# Minibinder design against a bacterial DUF4065 domain-containing protein

Target sequence: MQTKEDYFKSFLVLLNNSYQDVAEEHTGKRAYPKLTFVEIMKLLFFTCVLEKKLLSTFDEWVALPKGPVEDDSYGFLKVNKGFMQECHESGVSGNAPDCCTDDEVTILLKEAISSLKGNENELLRRKEDYLVEVSHRWEAWRKPFMEALKSNRRASAMDTNEILNERCYI

Starting minibinder sequence: MIKILTEEEVKEIVAQMSEEEFEELRKEYFKAVDIVDGIVERNDLQSPSAKRSNRRFANLFMLFMAAVEKFYN

Predicted starting complex, target first:
Amino acid sequence: MQTKEDYFKSFLVLLNNSYQDVAEEHTGKRAYPKLTFVEIMKLLFFTCVLEKKLLSTFDEWVALPKGPVEDDSYGFLKVNKGFMQECHESGVSGNAPDCCTDDEVTILLKEAISSLKGNENELLRRKEDYLVEVSHRWEAWRKPFMEALKSNRRASAMDTNEILNERCYI
Amino acid sequence: MIKILTEEEVKEIVAQMSEEEFEELRKEYFKAVDIVDGIVERNDLQSPSAKRSNRRFANLFMLFMAAVEKFYN
């Protein structure tokens, strides 16, 4: 049985491979992206809104100033910086779950990341500020974030049902 | 203390906004995002400086969200 952490690791490997594909298409060379945590969280959010069944797996969204953050996955990044460095250096983590190739969530991740790779806004070529700006268009983020600001609180939980029902801006 | 804009004040400001003013608003908005993000990262939400920055951000946020509706549609 795969956990959210296992699927997030798969997401990171698949995302890194897609960046390398895009780099190769544009420059003739595969390049390992050095993504910020903010970029990774925005790209995870975009992956989930492109394939909303993934919101059953990535289900703990928080409204922060730089857009939606999946709290458990962000926690993984903060604790496991070595995993990210390995992905940046090798393009494939040794912990990527090969056994998940027929798993429904892994298939959905592959499909969503393929859509992200082909996205007309060229999201895999954009910098952090652009990704943050796009993520700010979701009312599912704006509403709880503004409530937290007005109350001088750090953050508010996002409602997954509101994410499910909102139009896609990408 | 920075006054929080009302919905009507935001609509009036955006209605008169030029494309050049929108680009300047966008720049100021993202500067404010960086400031508020730093405040949240440091967990400094209760200082007088943080409260001023959060109120400024709230106004810029309301203006930017309304302006996006006008200029990107």
């Amino acid at each position: 049985m795969q956990t959210k952490e296992d699927y997030f690791k798969s997401f990171l490997v698949l995302l890194n491979n897609s960046y390398q594909d895009v780099a190769e298409e544009h420059t003739g060379k595969r390049a390992y992206p050095k993504l910020t945590f903010v970029e990774i969280m925005k790209l995870l959010f975009f992956t989930c809104v492109l394939e909303k069944k993934l919101l059953s797996t990535f289900d703990e969204w928080v409204a922060l100033p730089k857009g939606p953050v999946e709290d458990d996955s962000y926690g993984f990044l903060k604790v496991n910086k070595g995993f990210m460095q390995e992905c940046h250096e090798s393009g494939v983590s040794g912990n990527a779950p090969d056994c998940c190739t027929d798993d429904e969530v892994t298939i959905l991740l592959k499909e969503a990341i393929s859509s992200l790779k082909g996205n007309e806004n060229e999201l895999l070529r954009r910098k952090e500020d652009y990704l943050v700006e796009v993520s700010h268009r979701w009312e599912a983020w704006r509403k709880p974030f503004m409530e937290a600001l007005k109350s001088n609180r750090r953050a508010s939980a996002m409602d997954t049902n509101e994410i499910l029902n909102e139009r896609c801006y990408i | 203390m920075i006054k929080i804009l009302t919905e009507e004040e935001v609509k009036e400001i955006v209605a008169q906004m030029s494309e050049e003013e929108f680009e300047e608003l966008r720049k100021e908005y993202f500067k404010a995002v960086d400031i508020v993000d730093g405040i949240v990262e440091r967990n400094d939400l209760q200082s007088p400086s943080a409260k001023r920055s959060n109120r400024r951000f709230a106004n810029l946020f309301m203006l930017f969200m309304a302006a996006v509706e006008k200029f990107y549609n």

All structures and binding effects described here are computed predictions, and none has been measured.

## Asp37→Ile

The predicted affinity of the Asp37→Ile candidate, set against the starting design, comes out far behind. Asp37, in binder helix 2, lies against target Pro65 and Lys66. With isoleucine the complex cannot be placed reliably, so there are no new contacts to compare. A branched hydrocarbon may be a poor substitute for an acid beside that lysine.

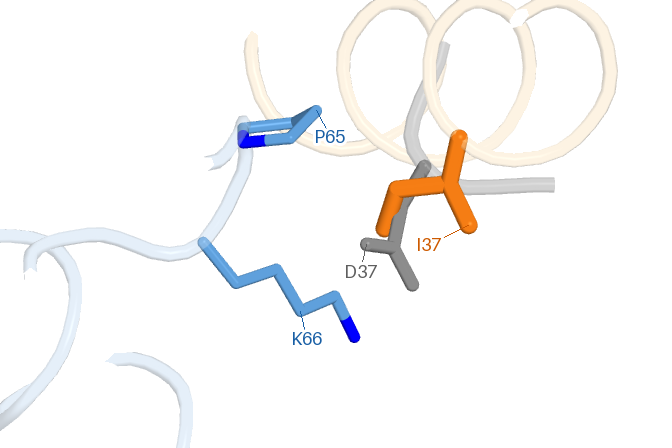
Asp37→Ile beside target Pro65 and Lys66, with the old side chain in gray, the new one in orange and target residues in blue. Here and below, any dashes link polar atoms that lie close in one sampled model; the text counts only contacts that most of the models share.

## Phe57→Leu

The Phe57→Leu candidate is a keeper, predicted to bind far better, and becomes the current lead. Leucine keeps the ring's contacts from binder helix 3 to target Phe145 and Leu149. Binder Ala58 now reaches target Met146 and binder Phe61 reaches target Phe145, while helix 2 loses some contact with target Pro65 and Lys66. The smaller side chain may let helix 3 settle more closely on this hydrophobic patch.

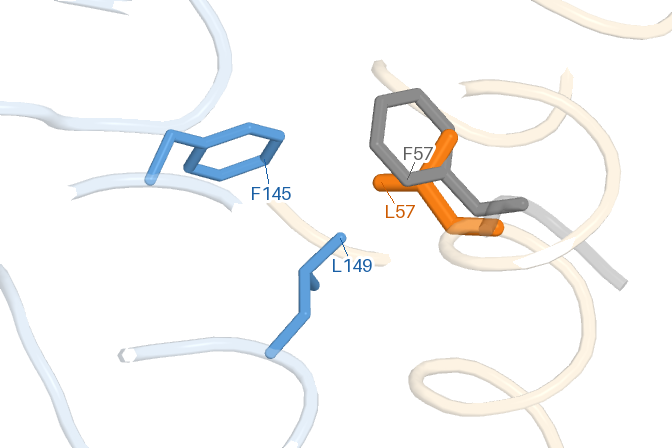
Phe57→Leu with target Phe145 and Leu149.

## Phe30→His

With Phe30→His introduced, predicted affinity holds steady, and the change is set aside. Phe30, in helix 2, rests on target Glu133. Histidine keeps that contact, adds a hydrogen bond to it and touches target Asp129. The cost of taking a polar ring out of water may offset the new bond.

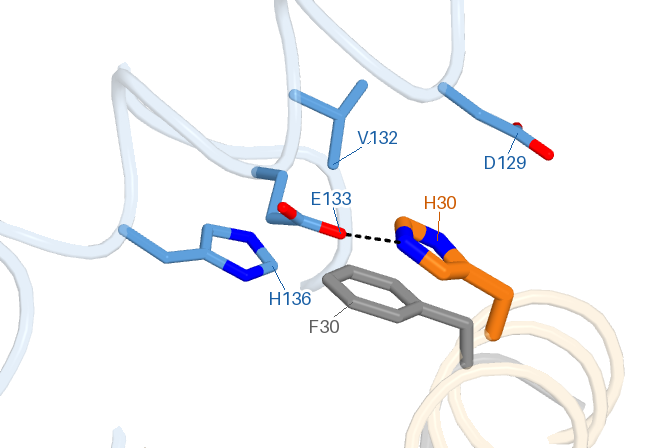
Phe30→His near target Asp129, Val132, Glu133 and His136.

## Arg26→Gly and Leu57→Ile

Set against the current lead, the Arg26→Gly, Leu57→Ile candidate comes out behind in predicted affinity. Glycine removes a salt bridge from helix 2 to target Glu133. Isoleucine, branched closer to the backbone than leucine, leaves target Phe145 and only grazes Leu149. Either loss could account for the result.

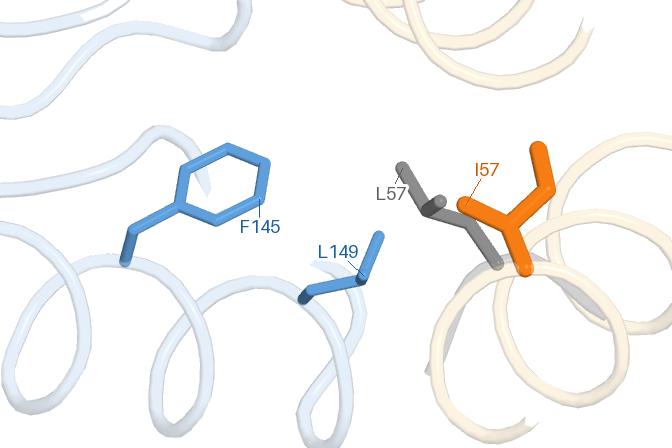
Leu57→Ile with target Phe145 and Leu149.

## Val40→Ala

The Val40→Ala candidate is dropped, as it is predicted to bind worse. Val40, in helix 2, touches both Pro65 and Arg154 in the target's loops. Alanine retains only the arginine contact and appears too short to span the two.

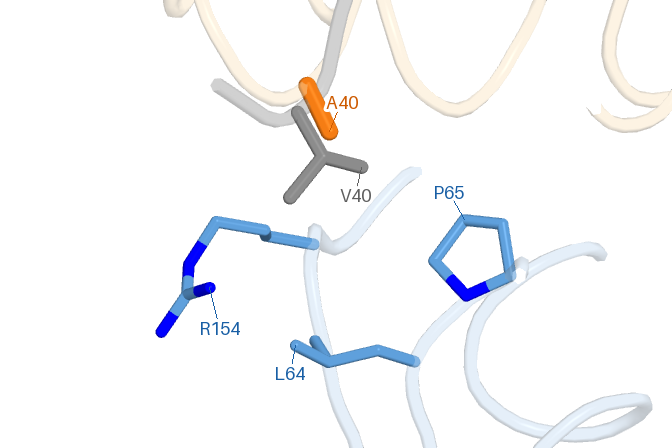
Val40→Ala near target Leu64, Pro65 and Arg154.

## Arg26→Lys and Asn54→Ile

With Arg26→Lys and Asn54→Ile introduced, predicted affinity falls sharply. Lysine keeps the positive charge but fails to hold the salt bridge to target Glu133. In helix 3, isoleucine still meets target Leu149 but cannot make asparagine's hydrogen bond to target Asn152. Binder Gln46 and Lys51 also lose hold of Asn152. Polar contacts break at two sites, so neither change can be blamed alone.

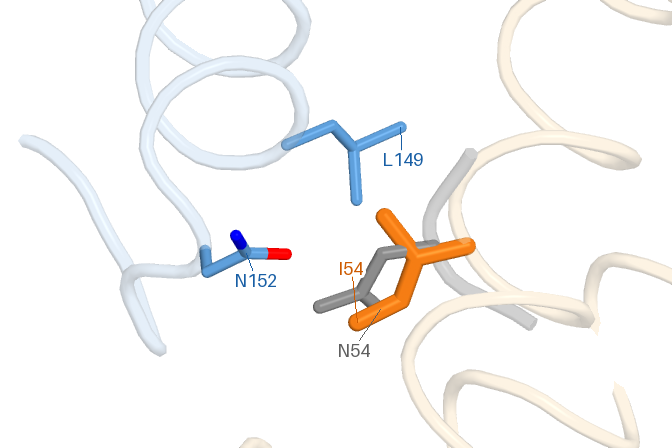
Asn54→Ile with target Leu149 and Asn152.

## Tyr29→His and Val40→Gln

The modelled affinity of the Tyr29→His, Val40→Gln candidate trails that of the current lead. Tyr29, in helix 2, lies against target His136 and hydrogen bonds to it, whereas histidine hardly reaches it. Gln40 stays on target Pro65 and trades packing against Arg154 for a backbone hydrogen bond. This pairing does not separate the two effects.

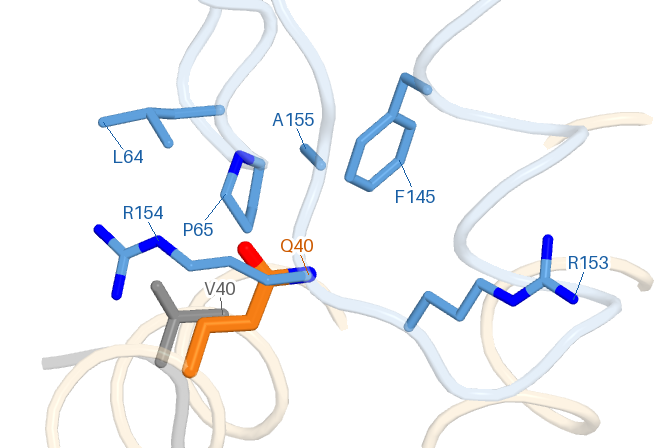
Val40→Gln among target residues including Leu64, Pro65, Arg153 and Arg154.

## Glu41→Asn

The Glu41→Asn candidate brings no predicted gain or loss and is not kept. Glu41, in helix 2, only brushes target Tyr74, and asparagine makes no lasting contact. The position seems to contribute little.

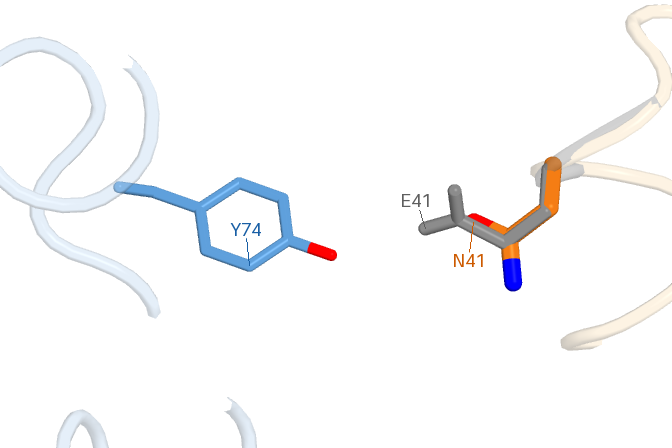
Glu41→Asn near target Tyr74.

## Tyr29→Phe

With Tyr29→Phe introduced, computed affinity falls. The ring still sits on target His136, but the hydrogen bond goes with the hydroxyl. Binder Ala58 and Phe61 also lose their respective contacts with target Met146 and Phe145. The hydroxyl may therefore help position the binder as a whole.

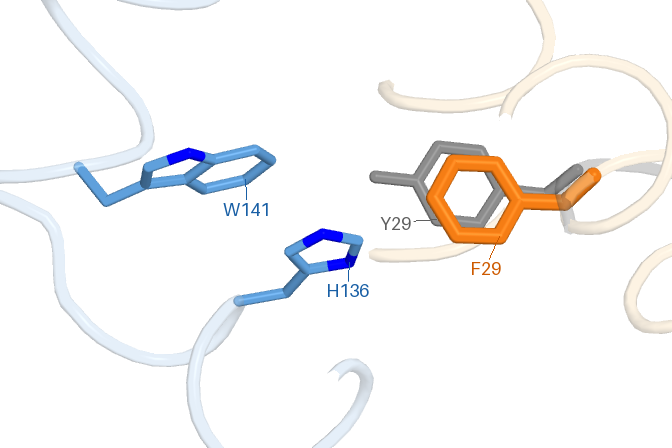
Tyr29→Phe with target His136 and Trp141.

## Asp34→Arg and Leu57→Ile

In predicted affinity, the Asp34→Arg, Leu57→Ile candidate comes out behind the current lead. Reversing the charge at position 34 in helix 2 breaks its salt bridge to target Lys66, although binder Asp37 forms one instead. Arg34 only skims target Asp129. Ile57 again loses target Phe145 and most of its contact with Leu149. That repeat casts suspicion on isoleucine, but both candidates carrying it also have a second change.

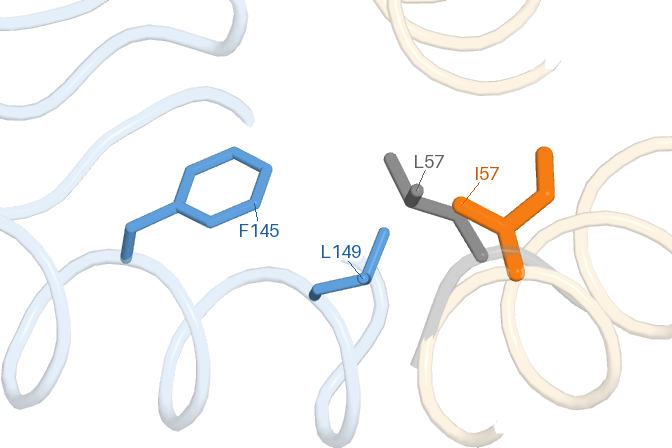
Leu57→Ile beside target Phe145 and Leu149.

## Asp37→Glu and Asn54→Phe

The Asp37→Glu, Asn54→Phe candidate is dropped, with far worse predicted binding. Glutamate preserves the contacts with target Pro65 and Lys66. Phenylalanine lies against target Leu149 and Asn152 but gives up the hydrogen bond to the latter. The binder's loop contacts also shift: Gln46 loses its bond to the backbone of target Asn152, while Leu45 gains a backbone bond to that residue and leaves target Arg153. The disruption centers on position 54, though both changes could contribute.

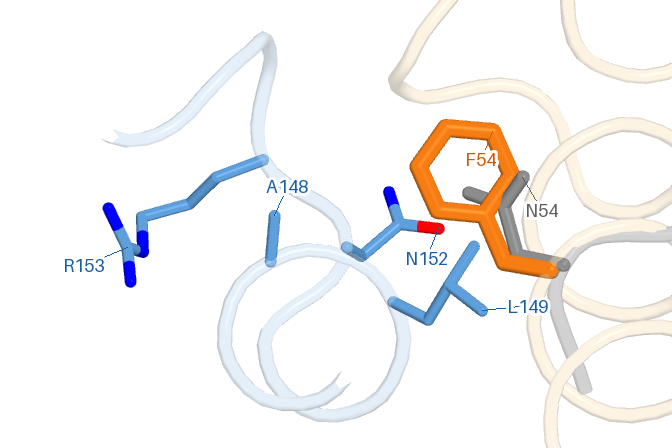
Asn54→Phe near target Ala148, Leu149, Asn152 and Arg153.

## Tyr29→His

With Tyr29→His introduced alone, predicted affinity falls. The shorter ring loses the hydrogen bond and nearly all contact with target His136, and helix 3 sheds the same contacts as with Tyr29→Phe. The site appears to need both tyrosine's reach and its hydroxyl. Histidine could also explain the earlier loss alongside Val40→Gln, leaving glutamine's effect unresolved.

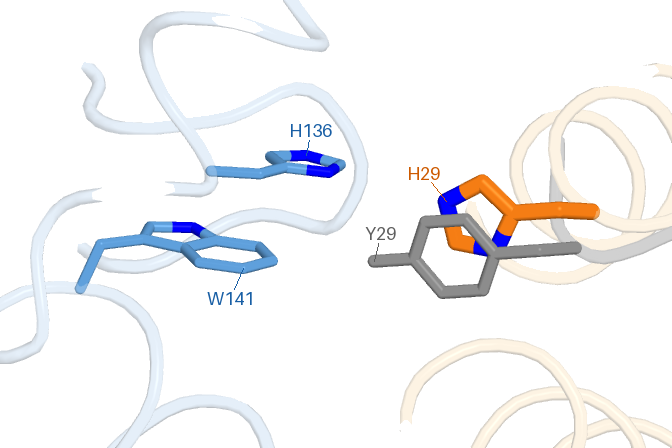
Tyr29→His with target His136 and Trp141.

## Phe61→Leu and Tyr72→Glu

The predicted affinity of the Phe61→Leu, Tyr72→Glu candidate comes out ahead, making it the current lead, with Phe57→Leu retained. Leu61 in helix 3 keeps the ring's contacts with target Trp141, Arg142, Phe145 and Met146, and binder Met65 gains target His136. In the binder's terminal loop, Tyr72 has only a marginal contact with target Glu133. Glutamate forms a salt bridge with target Arg137, although it also sits near the like charge of Glu133. The gain could come from the leucine's fit, the salt bridge or both.

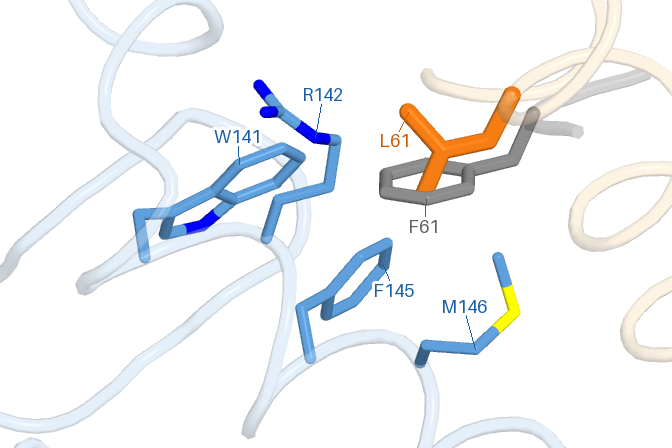
Phe61→Leu with target Trp141, Arg142, Phe145 and Met146.

## Asp37→Glu

The Asp37→Glu candidate shows no predicted gain or loss, and aspartate stays. Both acids lie against target Pro65 and Lys66, which suggests that charge matters more here than length. The result also points to Asn54→Phe as the likelier cause of the earlier paired loss, although that candidate was built on the previous lead.

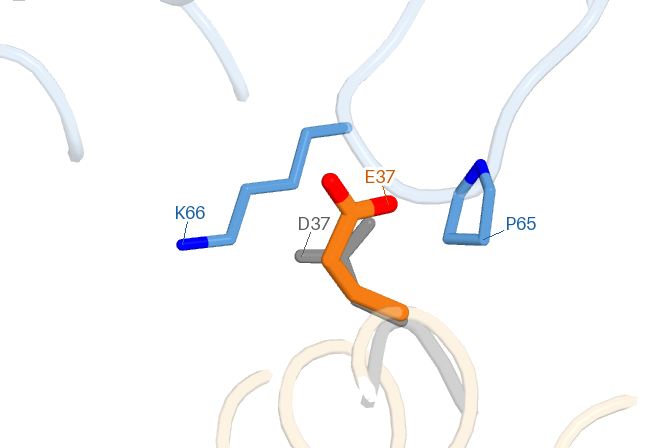
Asp37→Glu with target Pro65 and Lys66.

## Val40→Leu

With Val40→Leu introduced, modelled affinity holds steady, so valine remains. Leucine touches target Pro65 and Arg154 as valine does, and adds a backbone hydrogen bond to Arg154. Taken with the alanine result, this suggests that reaching both residues matters and extra bulk adds little.

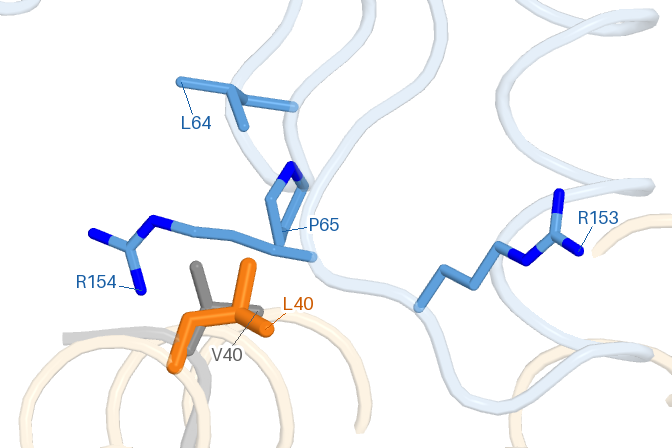
Val40→Leu near target Leu64, Pro65, Arg153 and Arg154.

## Ala58→Asp

Set against the current lead, the Ala58→Asp candidate comes out behind in predicted affinity. Both side chains touch target Met146 from helix 3, so the contacts alone do not explain the loss. Pressing a charge against a hydrophobic residue is probably costly, and aspartate also favors helices less than alanine does.

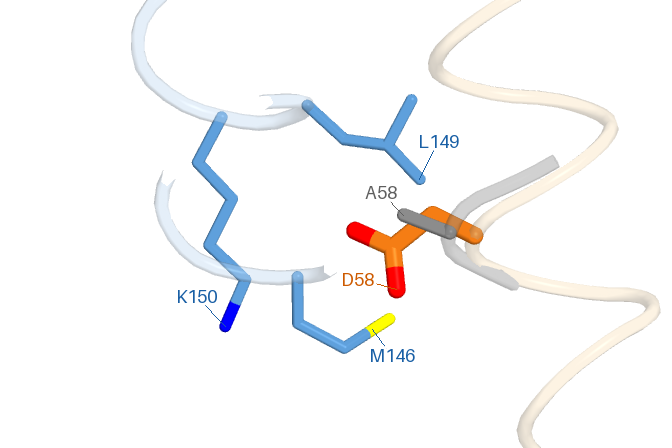
Ala58→Asp near target Met146, Leu149 and Lys150.

## Leu45→Glu

The Leu45→Glu candidate is predicted to bind about as well as the current lead and is not kept. From the loop between helices 2 and 3, leucine lies against target Arg153 and Arg154. Glutamate gives up Arg153 but adds a salt bridge to Arg154, apparently an even trade.

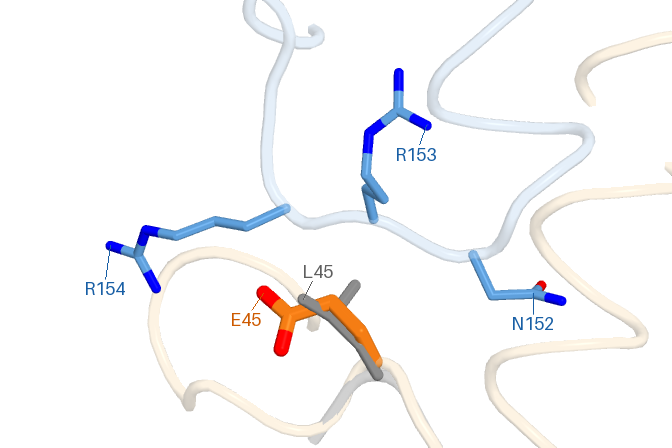
Leu45→Glu with target Asn152, Arg153 and Arg154.

## Overall best design

The best design carries Phe57→Leu, Phe61→Leu and Tyr72→Glu. It is predicted to bind far better than the starting design, and its interface is modelled with confidence.

Final sequence: MIKILTEEEVKEIVAQMSEEEFEELRKEYFKAVDIVDGIVERNDLQSPSAKRSNRRLANLLMLFMAAVEKFEN

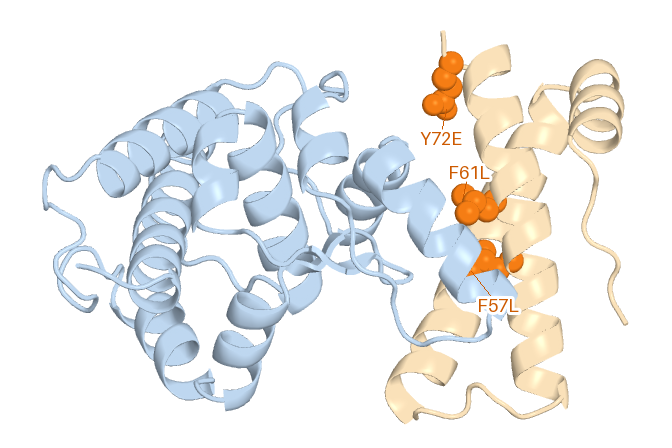
The final complex, with the target in pale blue, the binder in pale orange and side chains that differ from the start as orange spheres.

## What the predictions favor

On helix 3, the predictions favor compact hydrophobic side chains facing target Trp141, Phe145, Met146 and Leu149. Binder Leu57 has the clearest support, with Ala58 and Leu61 alongside it. Aspartate at 58 is disfavored, and isoleucine at 57 is suspect. Leu61 is supported only together with Glu72, which pairs with target Arg137.

On helix 2, they favor Tyr29 for its packing and hydrogen bond to target His136, an acid rather than isoleucine at 37 beside target Lys66, and valine or leucine rather than alanine at 40. Binder positions 30, 41 and 45 tolerate the polar replacements tried, without predicted benefit.

The models also favor preserving the polar links from binder Arg26 to target Glu133, binder Asp34 to target Lys66, and binder Gln46 and Asn54 to target Asn152. The evidence for these comes only from paired changes, but both candidates with a hydrophobic residue at 54 are predicted to bind far worse, so that swap is best avoided.